# A nanobody against a Lactococcus nucleotidyltransferase domain protein

The target was the polymerase beta nucleotidyltransferase domain-containing protein from Lactococcus.

Target sequence: MTVLTVGEIKEKIKPIIEKYGLKEVYLFGSYARGEADENSDVDLAFDYESSMIRGILGQIKLKTELESVLSLPVDLLTLDRVYENGRLENRLVKSFERDRVELVAR

Starting nanobody, numbered sequentially along the chain: QVQLQESGGGLVQPGGSLRLSCAASGRISSNDPMSWFRQAPGKEREFVAVAVSIFNRTFYADSVQGRFTVSRDDAKNTVYLQMNSLKPEDTAVYYCAILLFGTHELEPAYWGQGTQVTVSS

Co-folded model of the target and the binder:
């Protein structure tokens, strides 16, 4: 039903970024490319190591809170997960680096 | 206040199946993750699976992916764990646990008493 702009995503998730001390959060995928439609998930990656988030339940809680404030499905990855295989041919890594948008305001 | 009661444990042969249930007394939000953990003798308690009703999300530990299915029935305040292709290493006490959405806590707030699953020839 709703397609958010990058600016709307930044604004809606700001309290969650502050709540969990998220130092790096990136938007990628169709939303970052300006190609999202009503069926698109919001693809987010964050730096697990520098955050307060710990364990799989912490990550699931974060994902759930993001989905709640955005009212959209979220695919949430850690930066480690984006890069975890270390393969230069990993298409996720290439598209992530090409498309990513930093969401943490300074 | 929420109380959790697991059921459905038992003794099965390798390759067998069991379905665990966990009923919650009290109000549970669809945003509150309902999860399963397990603890084998002499080992730390480990995550197994979790279900969140918003967007029908489920997540599994690597060791059970493809063999276990978690589901929930919010009308009954109940979470289920369907365990297929059981192996001896799945032997453990299985615990239901709930993580509260509306807090800063990153650990489950409520735990059940556990139900024993034993996979043996």
């Amino acid at each position: 039903m709703t397609v958010l702009t990058v600016g709307e995503i930044k604004e809606k998730i700001k309290p969650i970024i502050e709540k969990y001390g998220l130092k790096e959060v990136y938007l990628f995928g169709s939303y970052a490319r300006g190609e999202a439609d009503e069926n698109s998930d919001v693809d987010l990656a964050f730096d697990y190591e520098s955050s307060m988030i710990r364990g799989i339940l912490g990550q699931i809680k974060l994902k759930t809170e993001l989905e709640s404030v955005l009212s959209l499905p979220v695919d949430l990855l850690t930066l480690d997960r984006v890069y975890e295989n270390g393969r230069l041919e990993n298409r996720l890594v290439k598209s992530f680096e090409r498309d990513r948008v930093e969401l943490v305001a300074r | 206040q929420v109380q959790l009661q697991e059921s459905g444990g038992g003794l099965v042969q390798p390759g067998g199946s069991l379905r665990l249930s966990c009923a919650a007394s009290g109000r549970i939000s669809s945003n509150d993750p309902m999860s399963w953990f397990r603890q084998a003798p002499g080992k730390e308690r480990e995550f197994v699976a979790v279900a969140v009703s918003i967007f029908n999300r489920t997540f599994y530990a690597d060791s059970v992916q493809g063999r276990f299915t978690v589901s929930r029935d919010d009308a009954k305040n109940t979470v289920y764990l369907q365990m297929n292709s059981l192996k001896p290493e799945d032997t453990a006490v299985y615990y239901c646990a709930i993580l509260l959405f509306g807090t800063h806590e990153l650990e489950p707030a409520y735990w059940g008493q556990g139900t024993q699953v034993t996979v043996s020839s």

All structures and effects on binding described here came from computational prediction, and none was measured.

## CDR2 and the surface around target Glu67

The first mutant changed Phe55 to Gly in CDR2, and predicted affinity fell far below that of the starting design. The phenyl ring had rested against target Glu67 and the loop residues Ser71, Leu72 and Pro73. With glycine, the nanobody could not be placed reliably on the target, probably because the change both removed that packing surface and loosened the backbone. The starting sequence remained the working design.

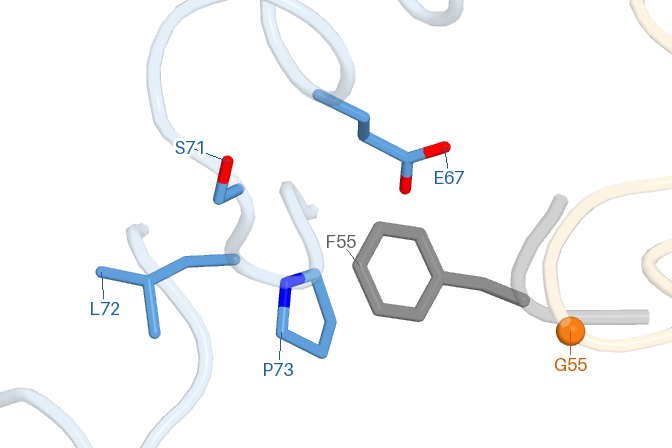
Phe55 to Gly, overlaid on the earlier pose, with the old side chain gray, the new residue orange and target Glu67, Ser71, Leu72 and Pro73 blue. The close-ups each come from a single predicted structure, whose polar contacts are dashed; only those that persist from model to model count as bonds in the text.

Next came Asn31 to Gln, Ile54 to Pro and Leu99 to Tyr, which together made a much poorer predicted binder. On the target, Asn31 had only grazed Thr64 and Ser68, Ile54 had leaned on Ser68, and Leu99 had lain against Leu57 and Lys61. No dependable complex emerged. Proline may have distorted CDR2, or tyrosine may have been too bulky, but their effects could not be separated.

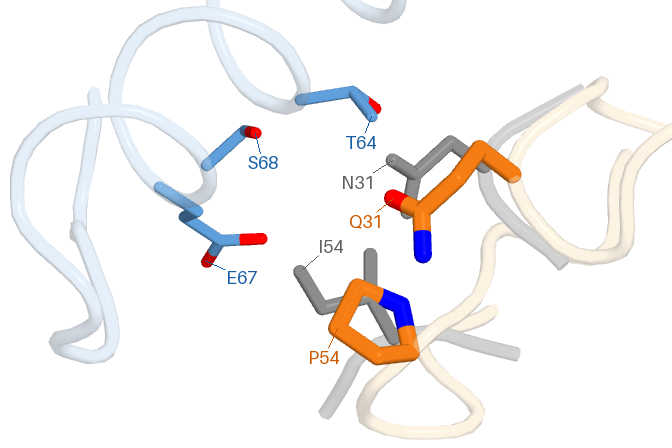
Asn31 to Gln and Ile54 to Pro, overlaid on the earlier pose beside target Thr64, Glu67 and Ser68.

With Arg57 to Trp alone, predicted affinity decreased. The arginine had formed a salt bridge with target Glu67 and lain against target Lys63, despite their like charges. The mutant's binding mode was uncertain, but losing the salt bridge plausibly cost more than a neutral ring could recover by relieving the repulsion.

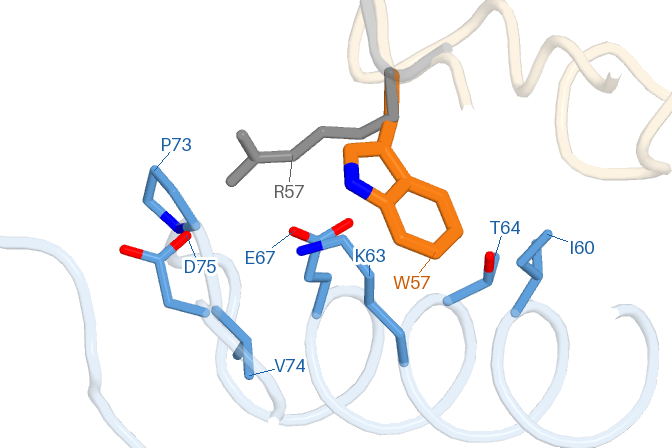
Arg57 to Trp, superimposed on the earlier pose near target Lys63, Thr64, Glu67 and Pro73.

## The patch around target Leu57 and Ile60

Pairing Ser35 to His with Phe59 to Leu gave a far lower predicted affinity. Ser35 had been just within reach of target Leu57, while Phe59 had covered target Ile60 and Lys63. Histidine may have crowded a site suited to a small residue, and leucine offered less flat surface than the ring, although there was no trustworthy structure to test either idea.

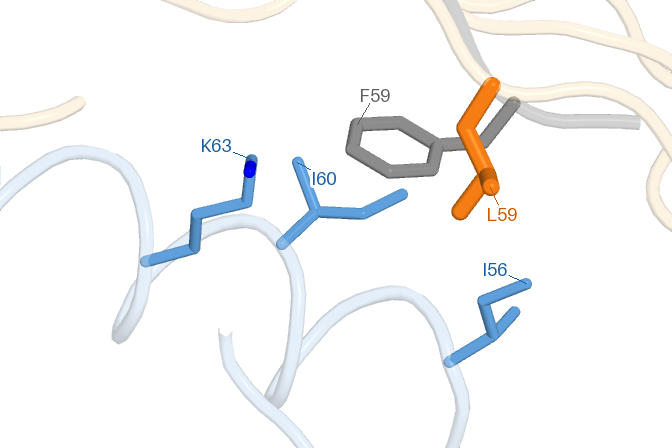
Phe59 to Leu, with target Ile56, Ile60 and Lys63.

The mutant combining Ile54 to Tyr, Phe59 to Arg and Pro108 to Leu was a much poorer predicted binder. The original residues had touched the target at Ser68, at Ile60 and Lys63, and at Leu57, respectively. Their replacements could not be located with confidence. Arginine would have brought a positive charge next to a hydrophobic side chain and a lysine, which made it a reasonable suspect, though either other mutation could have contributed.

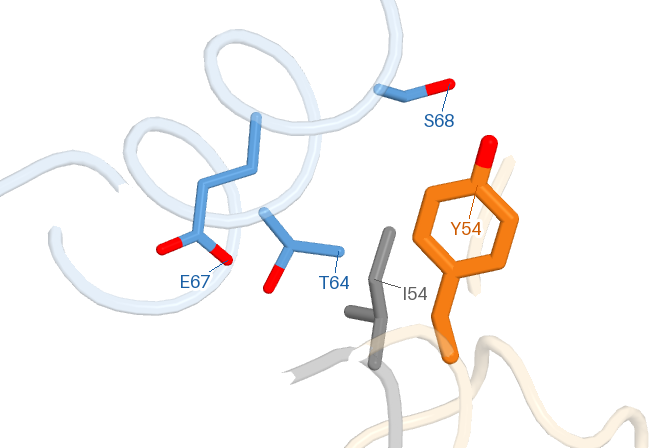
Ile54 to Tyr, with target Thr64, Glu67 and Ser68.

## CDR3 and CDR2 along the target helix

Changing Phe101 to Leu in CDR3 increased predicted affinity greatly. The ring had lain across target Thr64, Glu65 and Ser68. Leucine kept the contacts with Thr64 and Glu65, exchanged Ser68 for target Lys61, and made a backbone hydrogen bond to target Lys19. Elsewhere, binder Asn31 gained a hydrogen bond to target Ser68 and binder Leu106 reached target Arg54, while binder Leu99 lost touch with target Leu57. The smaller side chain apparently let the loop settle more comfortably against the helix. This mutant became the working design.

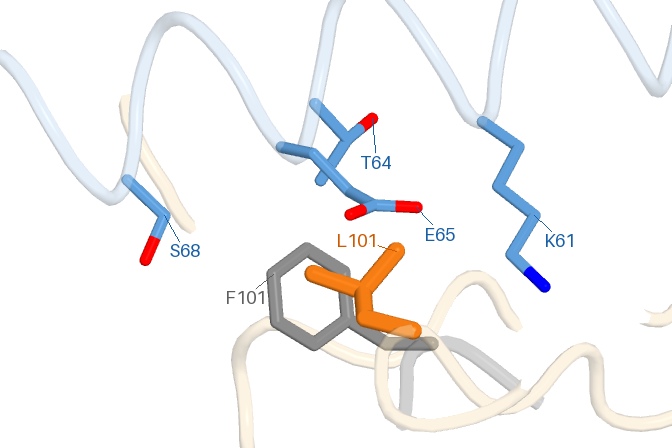
Phe101 to Leu, with target Lys61, Thr64, Glu65 and Ser68.

On that background, Phe55 to Gln together with Gly102 to Val lowered predicted affinity sharply. Phe55 had been contacting target Met1 as well as Glu67 and the Ser71 to Pro73 loop, and Gly102 had merely brushed target Lys19. The prediction settled on no clear arrangement. A polar amide was probably a weak substitute for the ring, and valine may also have restricted a backbone that relied on glycine's freedom.

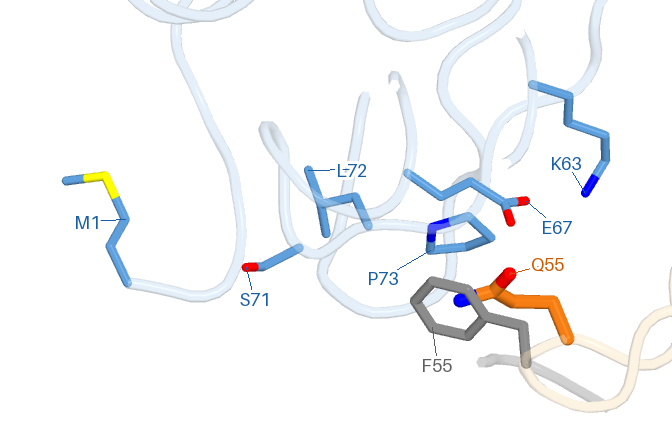
Phe55 to Gln, with target Met1, Lys63, Glu67, Ser71, Leu72 and Pro73.

Leu99 to Glu and Thr103 to Ser, made together, yielded a far poorer predicted binder. Leu99 had rested on target Lys61. Thr103 had made backbone hydrogen bonds to target Lys19 and Lys61, and its side chain had also bonded to Lys61. A glutamate near a lysine might have looked attractive, but no convincing complex formed in the model. One possible reason was the cost of partly burying a carboxylate where a hydrophobic residue had been.

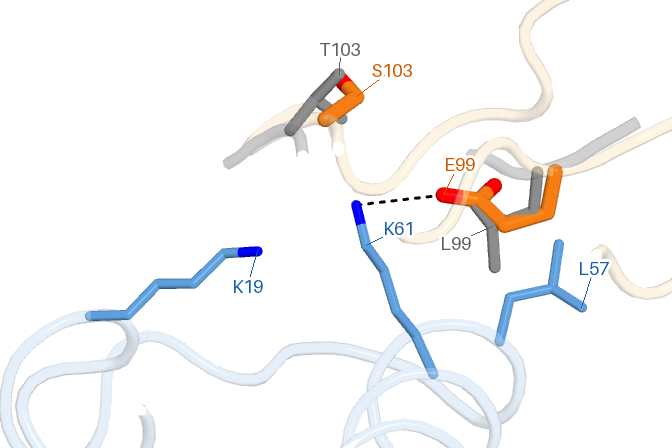
Thr103 to Ser and Leu99 to Glu, with target Lys19, Leu57 and Lys61.

The next mutant carried Leu100 to Gly, Leu101 to Phe and Leu106 to Asp, and its predicted affinity was much lower. Leu100 had hydrogen-bonded through its backbone to target Lys61, Leu101 had fitted against the helix, and Leu106 had nestled among target Tyr20, Ile53 and Arg54. The new geometry was unresolved. Restoring Phe101 reversed a favorable mutation, while added flexibility at 100 and a charge at 106 may have compounded the loss.

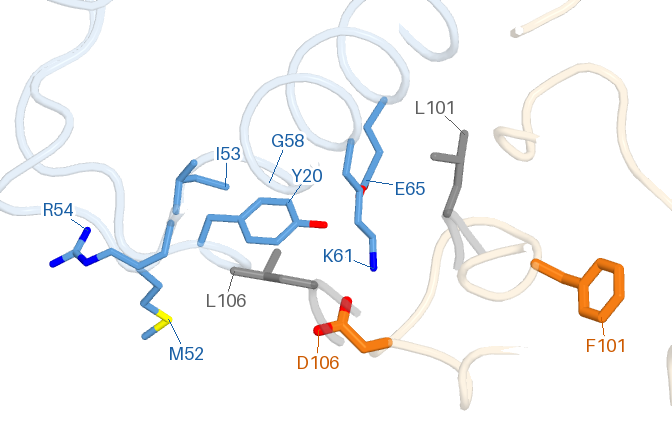
Leu106 to Asp and Leu101 to Phe, overlaid on the earlier pose near target Tyr20, Ile53, Arg54, Lys61 and Glu65.

When Arg57 to Tyr, Leu99 to Tyr and Leu101 to Glu were combined, predicted affinity decreased steeply, and the nanobody had no well-defined placement. Tyrosine at 57 could not keep the salt bridge to target Glu67. The other mutations replaced leucines that had both lain against target Lys61, one with a bulky ring and one with an acid. Any of these could have been responsible.

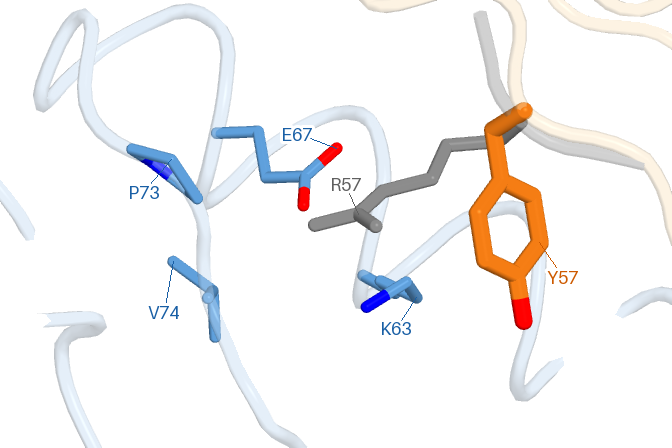
Arg57 to Tyr, superimposed on the earlier pose with target Lys63, Glu67, Pro73 and Val74.

## The target loop from Met52 to Arg54

Leu99 to Ile, Thr103 to Ser and Leu106 to Gln together produced a better predicted binder. Ile99 still rested on target Lys61. Ser103 retained the backbone hydrogen bonds to target Lys19 and Lys61, though not threonine's side-chain bond. Gln106 lay against target Tyr20, Ile53 and Gly58 and added hydrogen bonds to the backbone of target Met52 and Arg54. A neutral amide suited those loop peptide groups and seemed the likeliest source of the gain, although it was not tested alone. The tolerance of Ser103 here also pointed toward Glu99 as the earlier problem. All three mutations entered the working design.

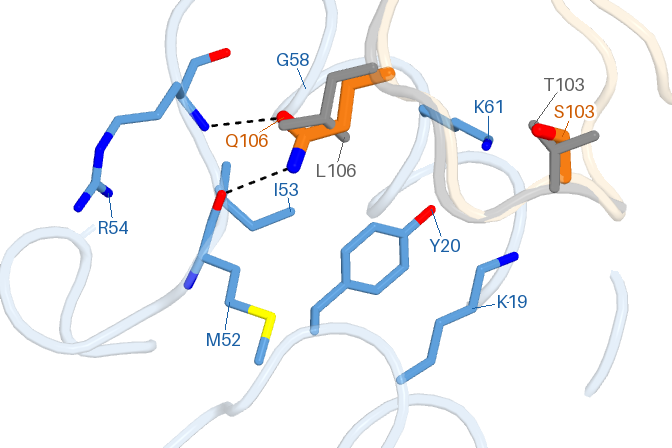
Leu106 to Gln and Thr103 to Ser, with target Lys19, Tyr20, Met52, Ile53, Arg54, Gly58 and Lys61.

With Phe55 to Leu and Gln106 to Leu, predicted affinity was far lower than in this new working design. No reliable structure was obtained, but a leucine side chain at 106 could not supply glutamine's hydrogen bonds to the target backbone. Since earlier designs had accommodated Leu106, removing the ring from the target's Ser71 to Pro73 loop probably contributed as well.

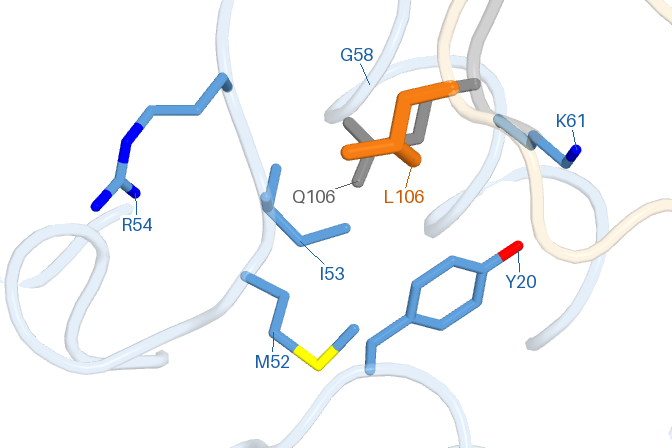
Gln106 to Leu, with target Tyr20, Met52, Ile53, Arg54, Gly58 and Lys61.

## Around target Lys61 and Lys19

Introducing Pro33 to Met in CDR1 and His104 to Tyr in CDR3 increased predicted affinity. Proline had scarcely reached target Thr64, whereas the longer, flexible methionine extended onto target Ile60 and Lys61. Tyr104 lay against target Lys19, as histidine had. Binder Ile99 also picked up target Leu57, and the backbone hydrogen bonds shifted: target Lys61 now paired with binder Leu101 in place of Leu100 and Glu105, and target Lys19 gained a bond to binder Gly102. Fuller hydrophobic packing was a plausible explanation, but neither mutation could be credited separately. Both were carried forward.

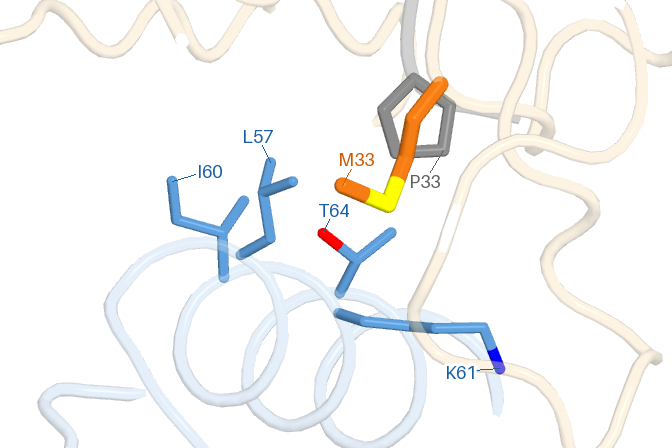
Pro33 to Met, with target Leu57, Ile60, Lys61 and Thr64.

A mutant with Met33 to Ile, Ile54 to Leu and Ile99 to Ala was a poorer predicted binder. Ile33 kept target Lys61 but no longer reached Ile60, and Ala99 retained only a glancing contact with target Leu57. Leu54 touched target Glu67 and Ser68 just as isoleucine had. Nearby, binder Phe47 traded target Leu57 for Ile60, binder Val52 left target Thr64, and target Lys61 returned from the backbone of Leu101 to that of Leu100 and Glu105. The shorter reach at 33 and 99 probably left the helix less well covered.

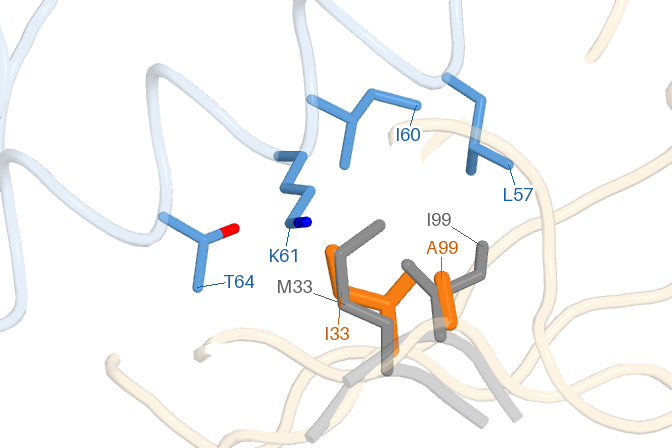
Met33 to Ile and Ile99 to Ala, with target Leu57, Ile60, Lys61 and Thr64.

Combining Phe55 to Leu with Leu100 to Glu decreased predicted affinity greatly. Leu55 still met target Glu67 and Pro73 but fell short of Ser71 and Leu72, and binder Arg57 no longer lay against target Lys63. Glu100, like the leucine before it, hardly touched target Lys61 and formed no salt bridge. The visible losses were therefore in CDR2, although a cost from the new charge could not be excluded.

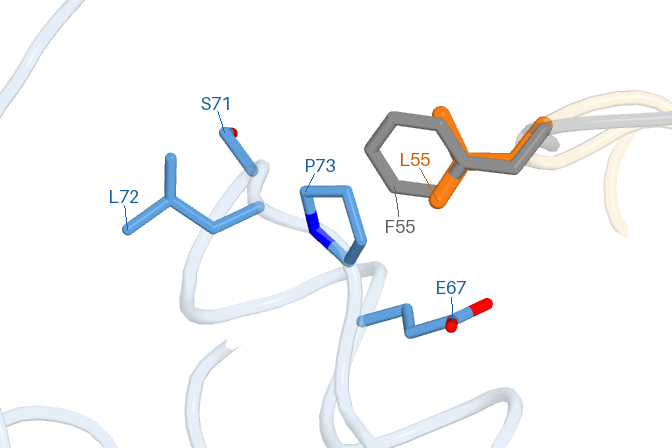
Phe55 to Leu, with target Glu67, Ser71, Leu72 and Pro73.

Tyr104 to Arg, on its own, made a much poorer predicted binder. Both histidine and tyrosine had offered a ring to target Lys19. Arginine would have put a positive charge beside that lysine and perhaps disturbed the neighboring backbone hydrogen bonds, but the modelled complex was too uncertain to confirm this.

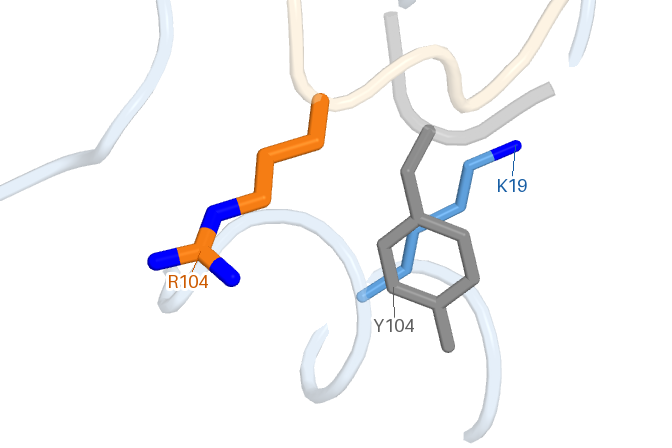
Tyr104 to Arg, overlaid on the earlier pose beside target Lys19.

## The interface as a whole

The best design carried Pro33 to Met, Leu99 to Ile, Phe101 to Leu, Thr103 to Ser, His104 to Tyr and Leu106 to Gln. Its predicted affinity was far higher than that of the starting nanobody, and its interface was modelled with confidence.

Final sequence: QVQLQESGGGLVQPGGSLRLSCAASGRISSNDMMSWFRQAPGKEREFVAVAVSIFNRTFYADSVQGRFTVSRDDAKNTVYLQMNSLKPEDTAVYYCAIILLGSYEQEPAYWGQGTQVTVSS

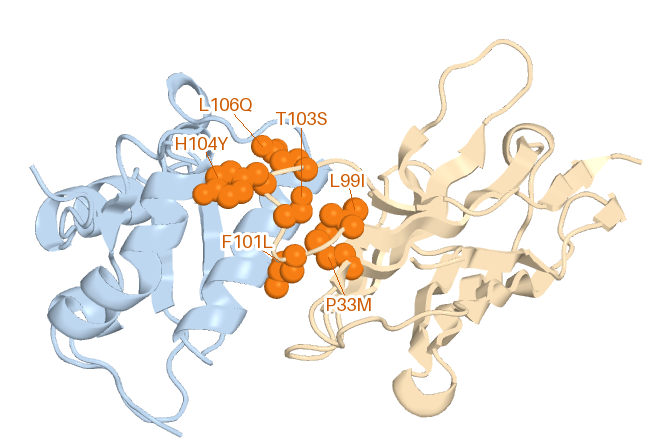
The whole final complex, with the target pale blue, the binder pale orange and the side chains that differ from the start as orange spheres.

The predictions favored hydrophobic cover for the target helix around Ile56, Leu57, Ile60 and Lys61, supplied by binder Met33, Phe37, Phe47, Val50, Phe59 and Ile99. Farther along, they preferred leucine to phenylalanine at binder position 101, an arginine at 57 to pair with target Glu67, and a phenylalanine at 55 to span the target's Ser71 to Pro73 loop. In CDR3, the favored design offered backbone hydrogen bonds to target Lys19 and Lys61, an aromatic ring at 104, and a neutral amide at 106 for the backbone of target Met52 and Arg54.

The clearest things to avoid were losing Phe55, whose every replacement came with much lower predicted affinity, swapping Arg57 for an aromatic residue, and placing arginine at 104. Less certainly, because the mutations came in combinations, the predictions also disfavored replacing Phe59, putting very small or bulky residues at 99, and adding acids to CDR3, even with the target's lysines so close.